Mutating a nanobody against bacterial thioredoxin

An exposed tryptophan, just ahead of the two active-site cysteines, was the landmark of this site on bacterial thioredoxin. Beside it lay largely nonpolar loops, flanked by an arginine and a glutamate. All structures and binding effects described here were computed, and none was measured.

Target sequence: MGALSVNSDNFDCEVLKCSKPVIVDFWASWCGPCMRLSPIIDEIADELSDKVKIVKVNTEENPSINTQYNVLSIPTLILFKNGKMIDSMIGVSSKKNISDWILSII

Starting nanobody: QLQLVESGGGLVQAGGSMRLSCAASGFSSDDLYGWHRQAPGKQRELVAKIRGGITDLDDSVKGRFTISRDNTKNTVYLQMNSLKVEDTAVYYCAAYVTYYDISHRYWGQGTQVTVSS

Backbone model:
Amino acid sequence: MGALSVNSDNFDCEVLKCSKPVIVDFWASWCGPCMRLSPIIDEIADELSDKVKIVKVNTEENPSINTQYNVLSIPTLILFKNGKMIDSMIGVSSKKNISDWILSII
Amino acid sequence: QLQLVESGGGLVQAGGSMRLSCAASGFSSDDLYGWHRQAPGKQRELVAKIRGGITDLDDSVKGRFTISRDNTKNTVYLQMNSLKVEDTAVYYCAAYVTYYDISHRYWGQGTQVTVSS
């Protein structure tokens, strides 16, 4: 069903306290590259659902999260594991590159 | 060099008007521009945005604020009318540049607007 939308109210619960690794897709509606990436992220979320949780954060609606993780460019994917930021990938990439990146670090 | 410099802020009485300017060096006329504001103790919030002459304003300022761009001067304006004490904040200019696979948001340093009753 694609990636879950997360905001500042539930970020702690859905991302930081999640027992599975979590990928956060930072996006905004003004960001054309973000719109191209969105369906790719949804496919990966479904395909890797047993290994990783993938969520989306709208940066225009959640500025405190952007500041906390220094998100200056979008799209940005940040991997969290046990409540800690482990790695990030900036910009649009292919489904294969993103999937390989995720699988290499979980 | 990409740079945003805000000016025009200051002290104004409630009901008054003020125009903020943002000199946008190195940015394209086709880039998306915005004004955000941050009141004491609050998060920075979008006030208005403009791209290609198409504008969008937050509901709290519709009918009072107008955003515009002078492409010949490379300057974005925020015209603020019927100011309220609640409009008191630091106002930030933003520009959004999209490259092939990435978009980046640039901020100015901000200009203080204080509305006194």

In the starting model, the binder's Leu32 in CDR1 and Tyr96 and Ser103 in CDR3 gathered around that tryptophan, target Trp30. The CDR3 backbone hydrogen-bonded to the backbone of target Leu72, Ile74 and Val92, while binder Asp101 and Arg105 formed salt bridges with target Arg36 and Glu60, respectively. Each candidate was made from, and compared with, the best design so far, called the reference.

Candidate 1. The prediction for Y96W/R105L, both in CDR3, was improved binding. The larger ring at 96 kept target Trp30 and also reached Ile74. Binder Leu105 retained the backbone bond to target Leu72 and added side-chain packing there, while binder Lys49 took over the salt bridge to target Glu60. Better nonpolar coverage plausibly helped, though this comparison could not divide the credit. The pair became the reference.

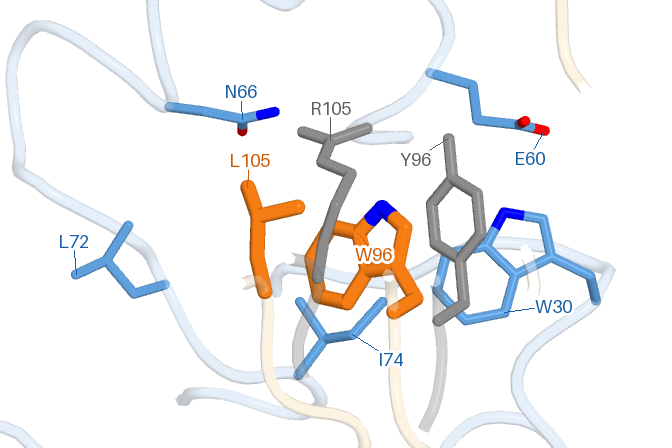
Y96W/R105L beside target Trp30, Glu60, Leu72 and Ile74, with old side chains gray, new ones orange and target residues blue. Each close-up shows one of several predicted models, with close polar atoms joined by dashes; a bond that most other predictions lack is treated as absent in the text.

Candidate 2. Computed affinity after W96F stood below that of the reference. Phenylalanine still lay against target Trp30 but no longer reached Ile74, suggesting that the double ring was needed to span both. Binder Trp96 stayed.

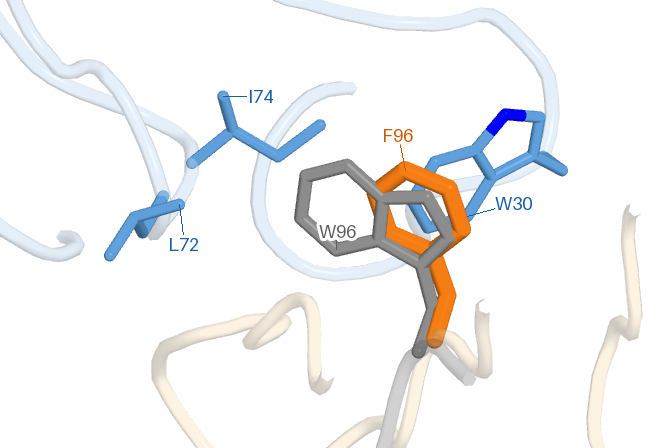
W96F beside target Trp30, Leu72 and Ile74.

Candidate 3. With S103A, the binder was predicted to hold the target about as firmly. Alanine preserved the packing against target Trp30 and the backbone bond to Ile74, so the serine hydroxyl appeared dispensable. Neighbouring contacts shifted with no net effect, and the mutation was not kept.

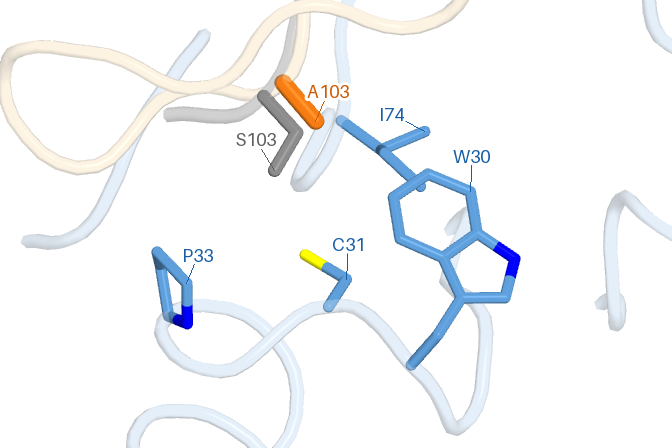
S103A with target Trp30, Cys31, Pro33 and Ile74.

Candidate 4. Modelling D101G, in CDR3, gave severely impaired binding. The aspartate had paired with target Arg36 and met Val92 through both packing and a backbone bond. With glycine, the complex could not be placed reliably, so lost charge and a looser loop were only possible explanations. The reference stood.

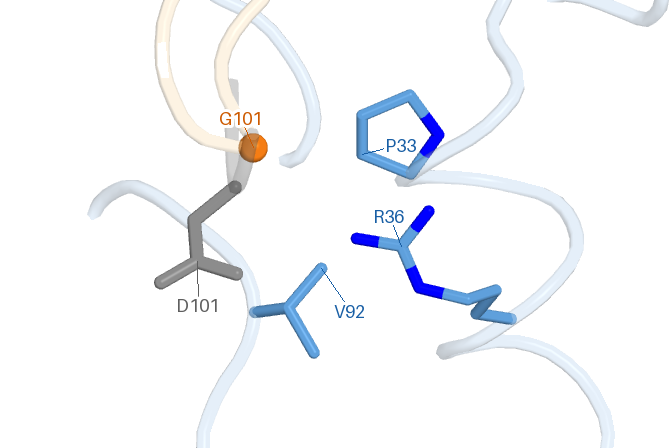
D101G with target Pro33, Arg36 and Val92.

Candidate 5. Predicted affinity after L105Y fell below that of the reference. Tyrosine made the same backbone bond and packing with target Leu72 as leucine had, so the contacts did not explain the loss. Leucine was retained.

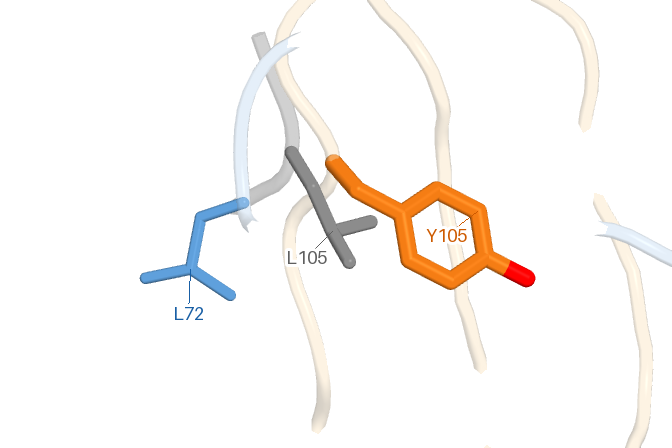
L105Y beside target Leu72.

Candidate 6. With L32D in CDR1, the modelled binder held the target less firmly. Leucine had rested against target Trp30, whereas aspartate only grazed it. A short, charged side chain was probably a poor partner for the indole, and it was dropped.

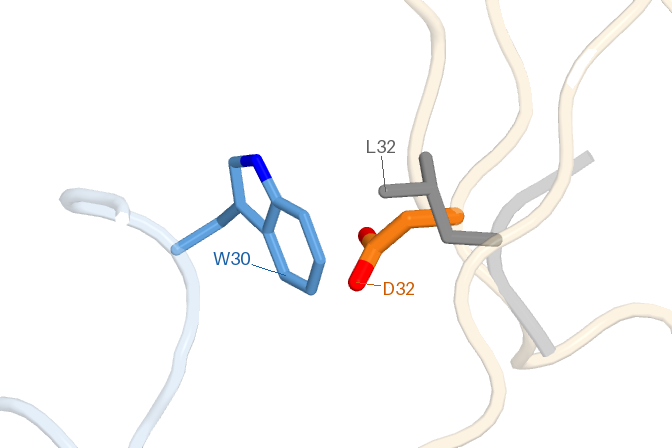
L32D beside target Trp30.

Candidate 7. The calculation for L32I showed essentially unaltered binding. Isoleucine lay against target Trp30 as leucine did, suggesting that nonpolar bulk mattered more here than branching. The reference kept Leu32.

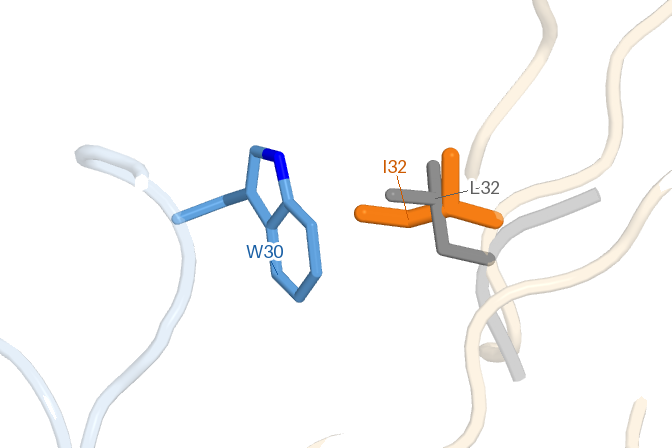
L32I beside target Trp30.

Candidate 8. Expected affinity after S103M rose above that of the reference. Methionine kept the contact with target Trp30 and the backbone bond to Ile74, and extended onto Cys31 and Pro33. Covering these active-site residues with a flexible, nonpolar chain apparently outweighed two losses: binder Thr98 left target Pro33, and binder Asp101 lost its salt bridge. Met103 was carried forward.

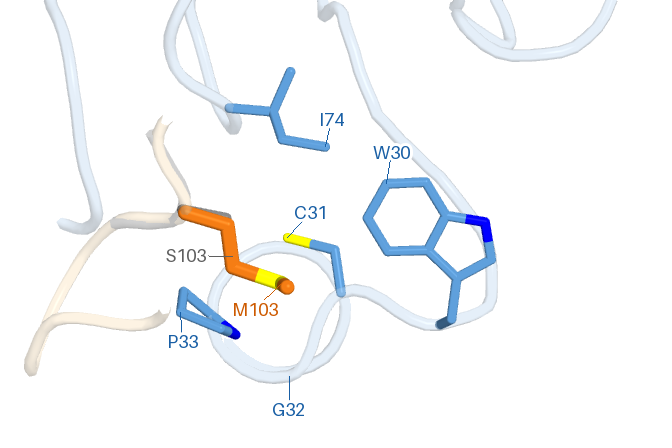
S103M with target Trp30, Cys31, Pro33 and Ile74.

Candidate 9. With D101G, now alongside Met103, the binder was predicted to hold less firmly. Glycine kept the backbone bond to target Val92 but lost the packing there, and binder Tyr100 lost its bond to target Arg36. As this reference had no salt bridge at 101 to lose, packing or loop stiffness seemed the likelier cause. Asp101 stayed.

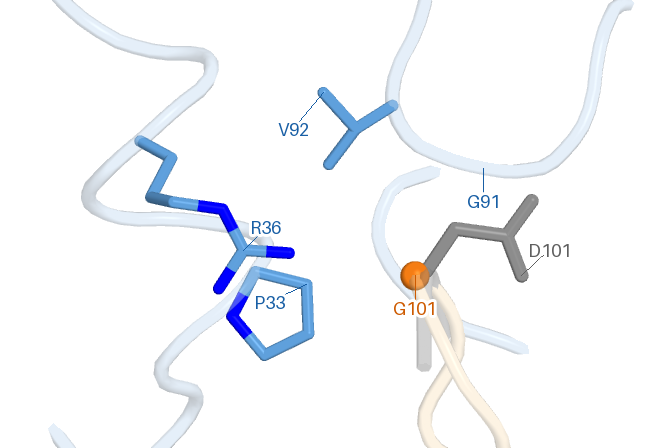
D101G with target Pro33, Arg36, Gly91 and Val92.

Candidate 10. Modelling D101H left binding about the same. Histidine kept the backbone pairing with target Val92 and replaced the packing with another hydrogen bond to that backbone. Negative charge therefore seemed unnecessary in this setting, although having a side chain helped. The reference was unchanged.

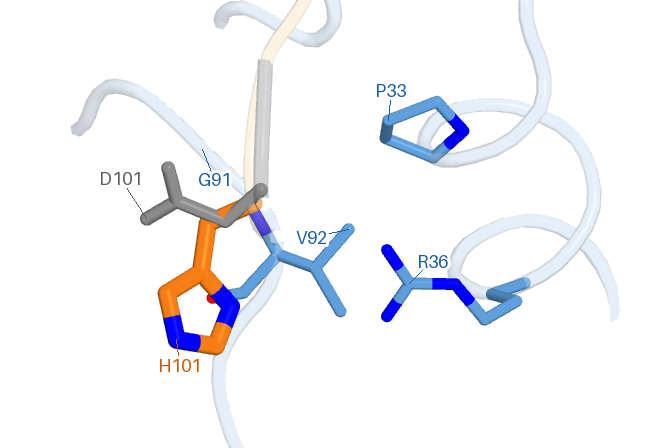
D101H with target Pro33, Arg36, Gly91 and Val92.

Candidate 11. Computed affinity after L105R stood far below that of the reference. The restored arginine kept the backbone bond to target Leu72 but lost the packing, and did not recover its original salt bridge to target Glu60. Binder His104 also lost its bond to target Leu72. This lone reversion supported a benefit from leucine meeting leucine, and Leu105 stayed.

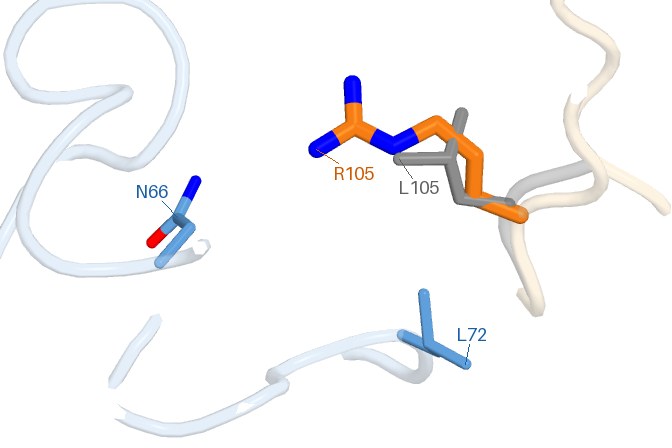
L105R beside target Asn66 and Leu72.

Candidate 12. With I102T in CDR3, the modelled binder held on about as firmly. Packing against target Ile90 gave way to a hydrogen bond with the backbone of target Ile74. Either the exchange was even or the isoleucine had contributed little. Threonine was not adopted.

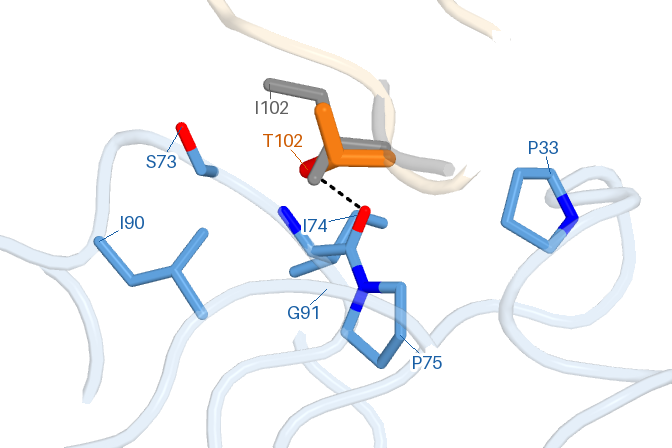
I102T among target Pro33, Ile74, Pro75 and Ile90.

Candidate 13. The prediction for K49Y/R51V, both in CDR2, was impaired binding. Tyrosine replaced the salt bridge to target Glu60 with a hydrogen bond and packing, while valine lost the arginine's bond to the backbone of target Trp30. Binder Asp56 also came close to the like-charged Glu60. Removing two positive charges near an acidic residue may have hurt, but neither mutation could be blamed alone. Both were discarded.

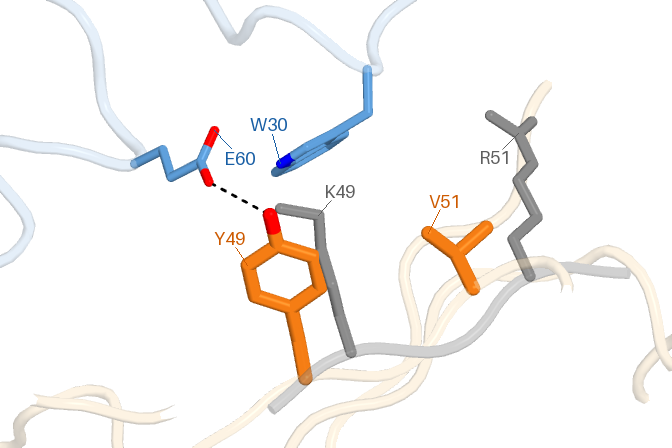
K49Y/R51V with target Trp30 and Glu60.

Candidate 14. Modelled affinity after Y100K, in CDR3, lay below that of the reference. The tyrosine's backbone had bonded to target Arg36, whereas lysine found no lasting contact. Binder Asp101 regained its salt bridge but lost its backbone bond to target Val92, and binder His104 left target Leu72. The loop seemed to have shifted, and Tyr100 was retained.

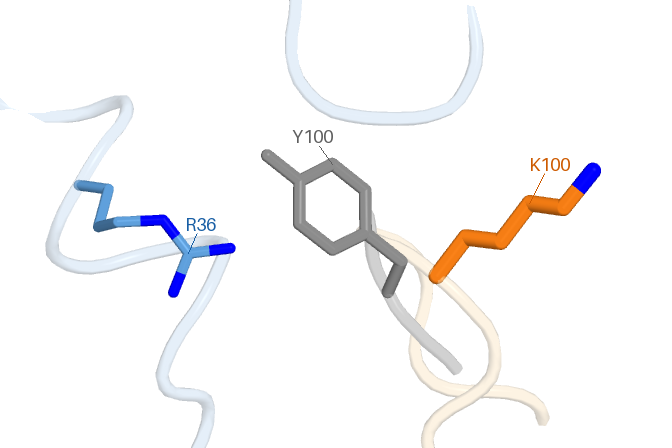
Y100K beside target Arg36.

Candidate 15. With R51H/Y99W, in CDR2 and CDR3, the binder was expected to hold far less firmly. Histidine lost the bond to the backbone of target Trp30, and tryptophan made no stable contact where tyrosine had brushed target Pro33. Binder Met103 also left Pro33, and the CDR3 backbone bonds to target Arg36 and Val92 disappeared. Either mutation could have caused the disruption, and neither was kept.

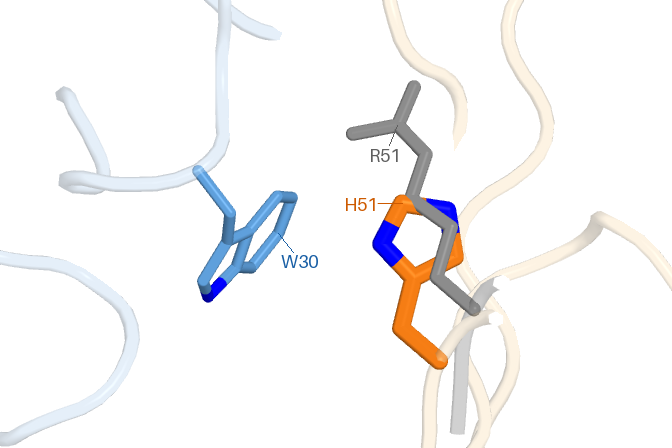
R51H beside target Trp30.

Candidate 16. The calculation for Y100E gave weaker binding. Like lysine, glutamate made no persistent contact, and the backbone bonds to target Arg36 and Val92 were lost. Since opposite charges fared alike, the missing aromatic ring, perhaps a support for the loop, was a better explanation than repulsion. The reference stood.

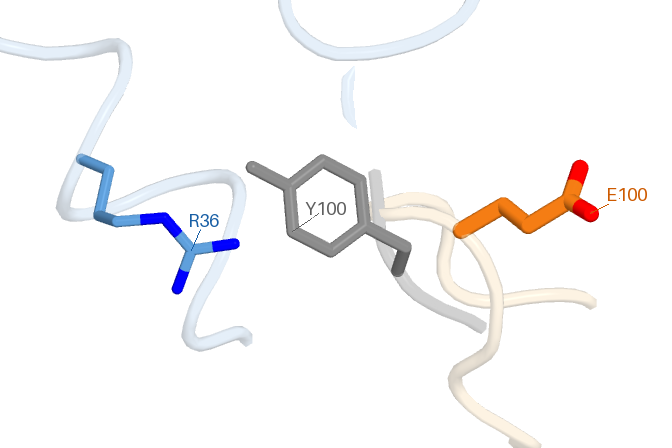
Y100E beside target Arg36.

Candidate 17. Predicted affinity after I102A exceeded that of the reference. Isoleucine had leaned on target Ile90, while alanine only skimmed Pro33, Ile74, Pro75, Ile90 and Gly91. Binder Trp96 gained packing against target Leu72 and Ser73 as binder His104 let go of Leu72. The smaller residue may have let the loop settle more comfortably, though its own contacts did not explain the gain. Ala102 joined the reference.

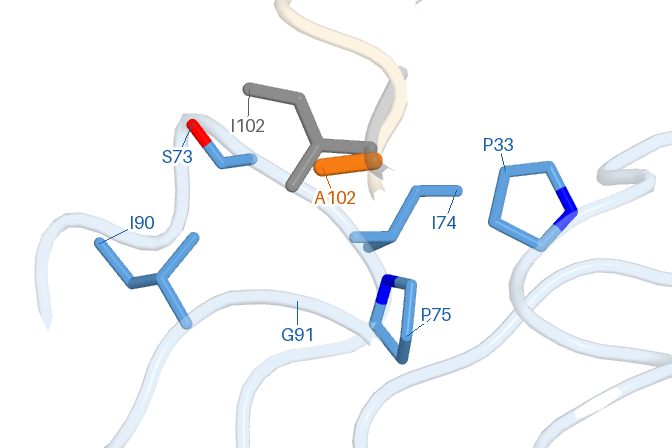
I102A among target Pro33, Ile74, Pro75, Ile90 and Gly91.

Candidate 18. With Y100W, the modelled binder held the target about as firmly. Tryptophan preserved the backbone bond to target Arg36 that both charged replacements had lost, consistent with an aromatic residue supporting the loop. Tyrosine stayed.

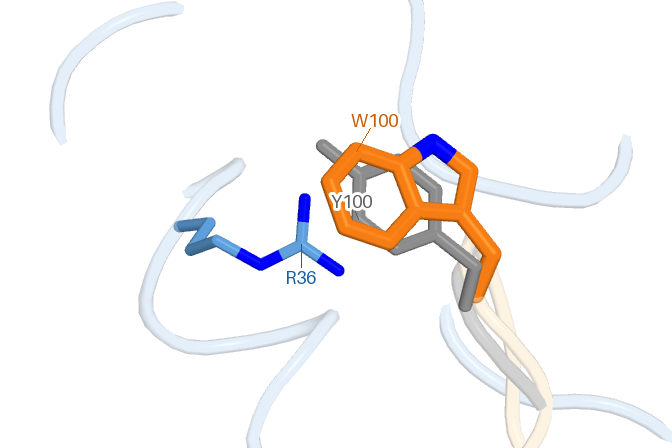
Y100W beside target Arg36.

Candidate 19. The prediction for R51I/A102I was greatly impaired binding. Binder Ile51 lost the bond to the backbone of target Trp30. Binder Ile102 returned to target Ile90, and binder Trp96 withdrew from target Leu72 and Ser73. Undoing I102A presumably explained part of the loss, and its size suggested a further cost from removing Arg51. The pair was rejected.

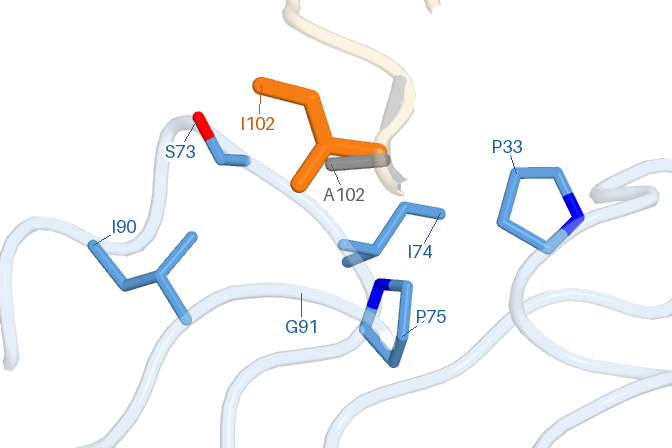
A102I among target Pro33, Ser73, Ile74 and Ile90.

The best design was candidate 17, carrying Y96W/I102A/S103M/R105L. Its predicted binding was far better than that of the starting nanobody, and its interface was modelled with confidence.

Final sequence: QLQLVESGGGLVQAGGSMRLSCAASGFSSDDLYGWHRQAPGKQRELVAKIRGGITDLDDSVKGRFTISRDNTKNTVYLQMNSLKVEDTAVYYCAAWVTYYDAMHLYWGQGTQVTVSS

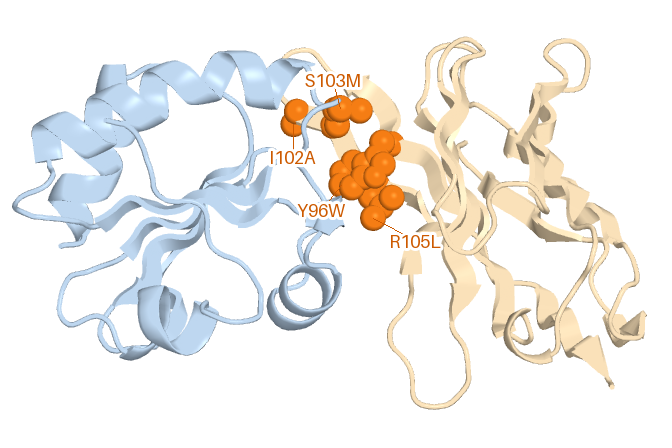
The whole final complex, with the target pale blue, the binder pale orange and the side chains changed by Y96W/I102A/S103M/R105L as orange spheres.

Overall, the predictions favored nonpolar cover for target Trp30 and its surroundings, from a binder whose CDR3 backbone paired with target Leu72, Ile74 and Val92. On the binder, that meant leucine or isoleucine at 32, tryptophan at 96, methionine at 103 to reach target Cys31 and Pro33, and leucine at 105 against target Leu72. They also favored a small alanine at 102, an aromatic residue at 100, and aspartate or histidine at 101. Binder Lys49 and Arg51, facing target Glu60 and the Trp30 backbone, looked worth keeping, although neither was mutated alone.

The changes they disfavored were glycine at 101, aspartate at 32, either charge at 100, a smaller ring at 96, and arginine or tyrosine at 105. Regaining the salt bridge to target Arg36 never rescued predicted binding when packing and backbone bonds were lost along the way.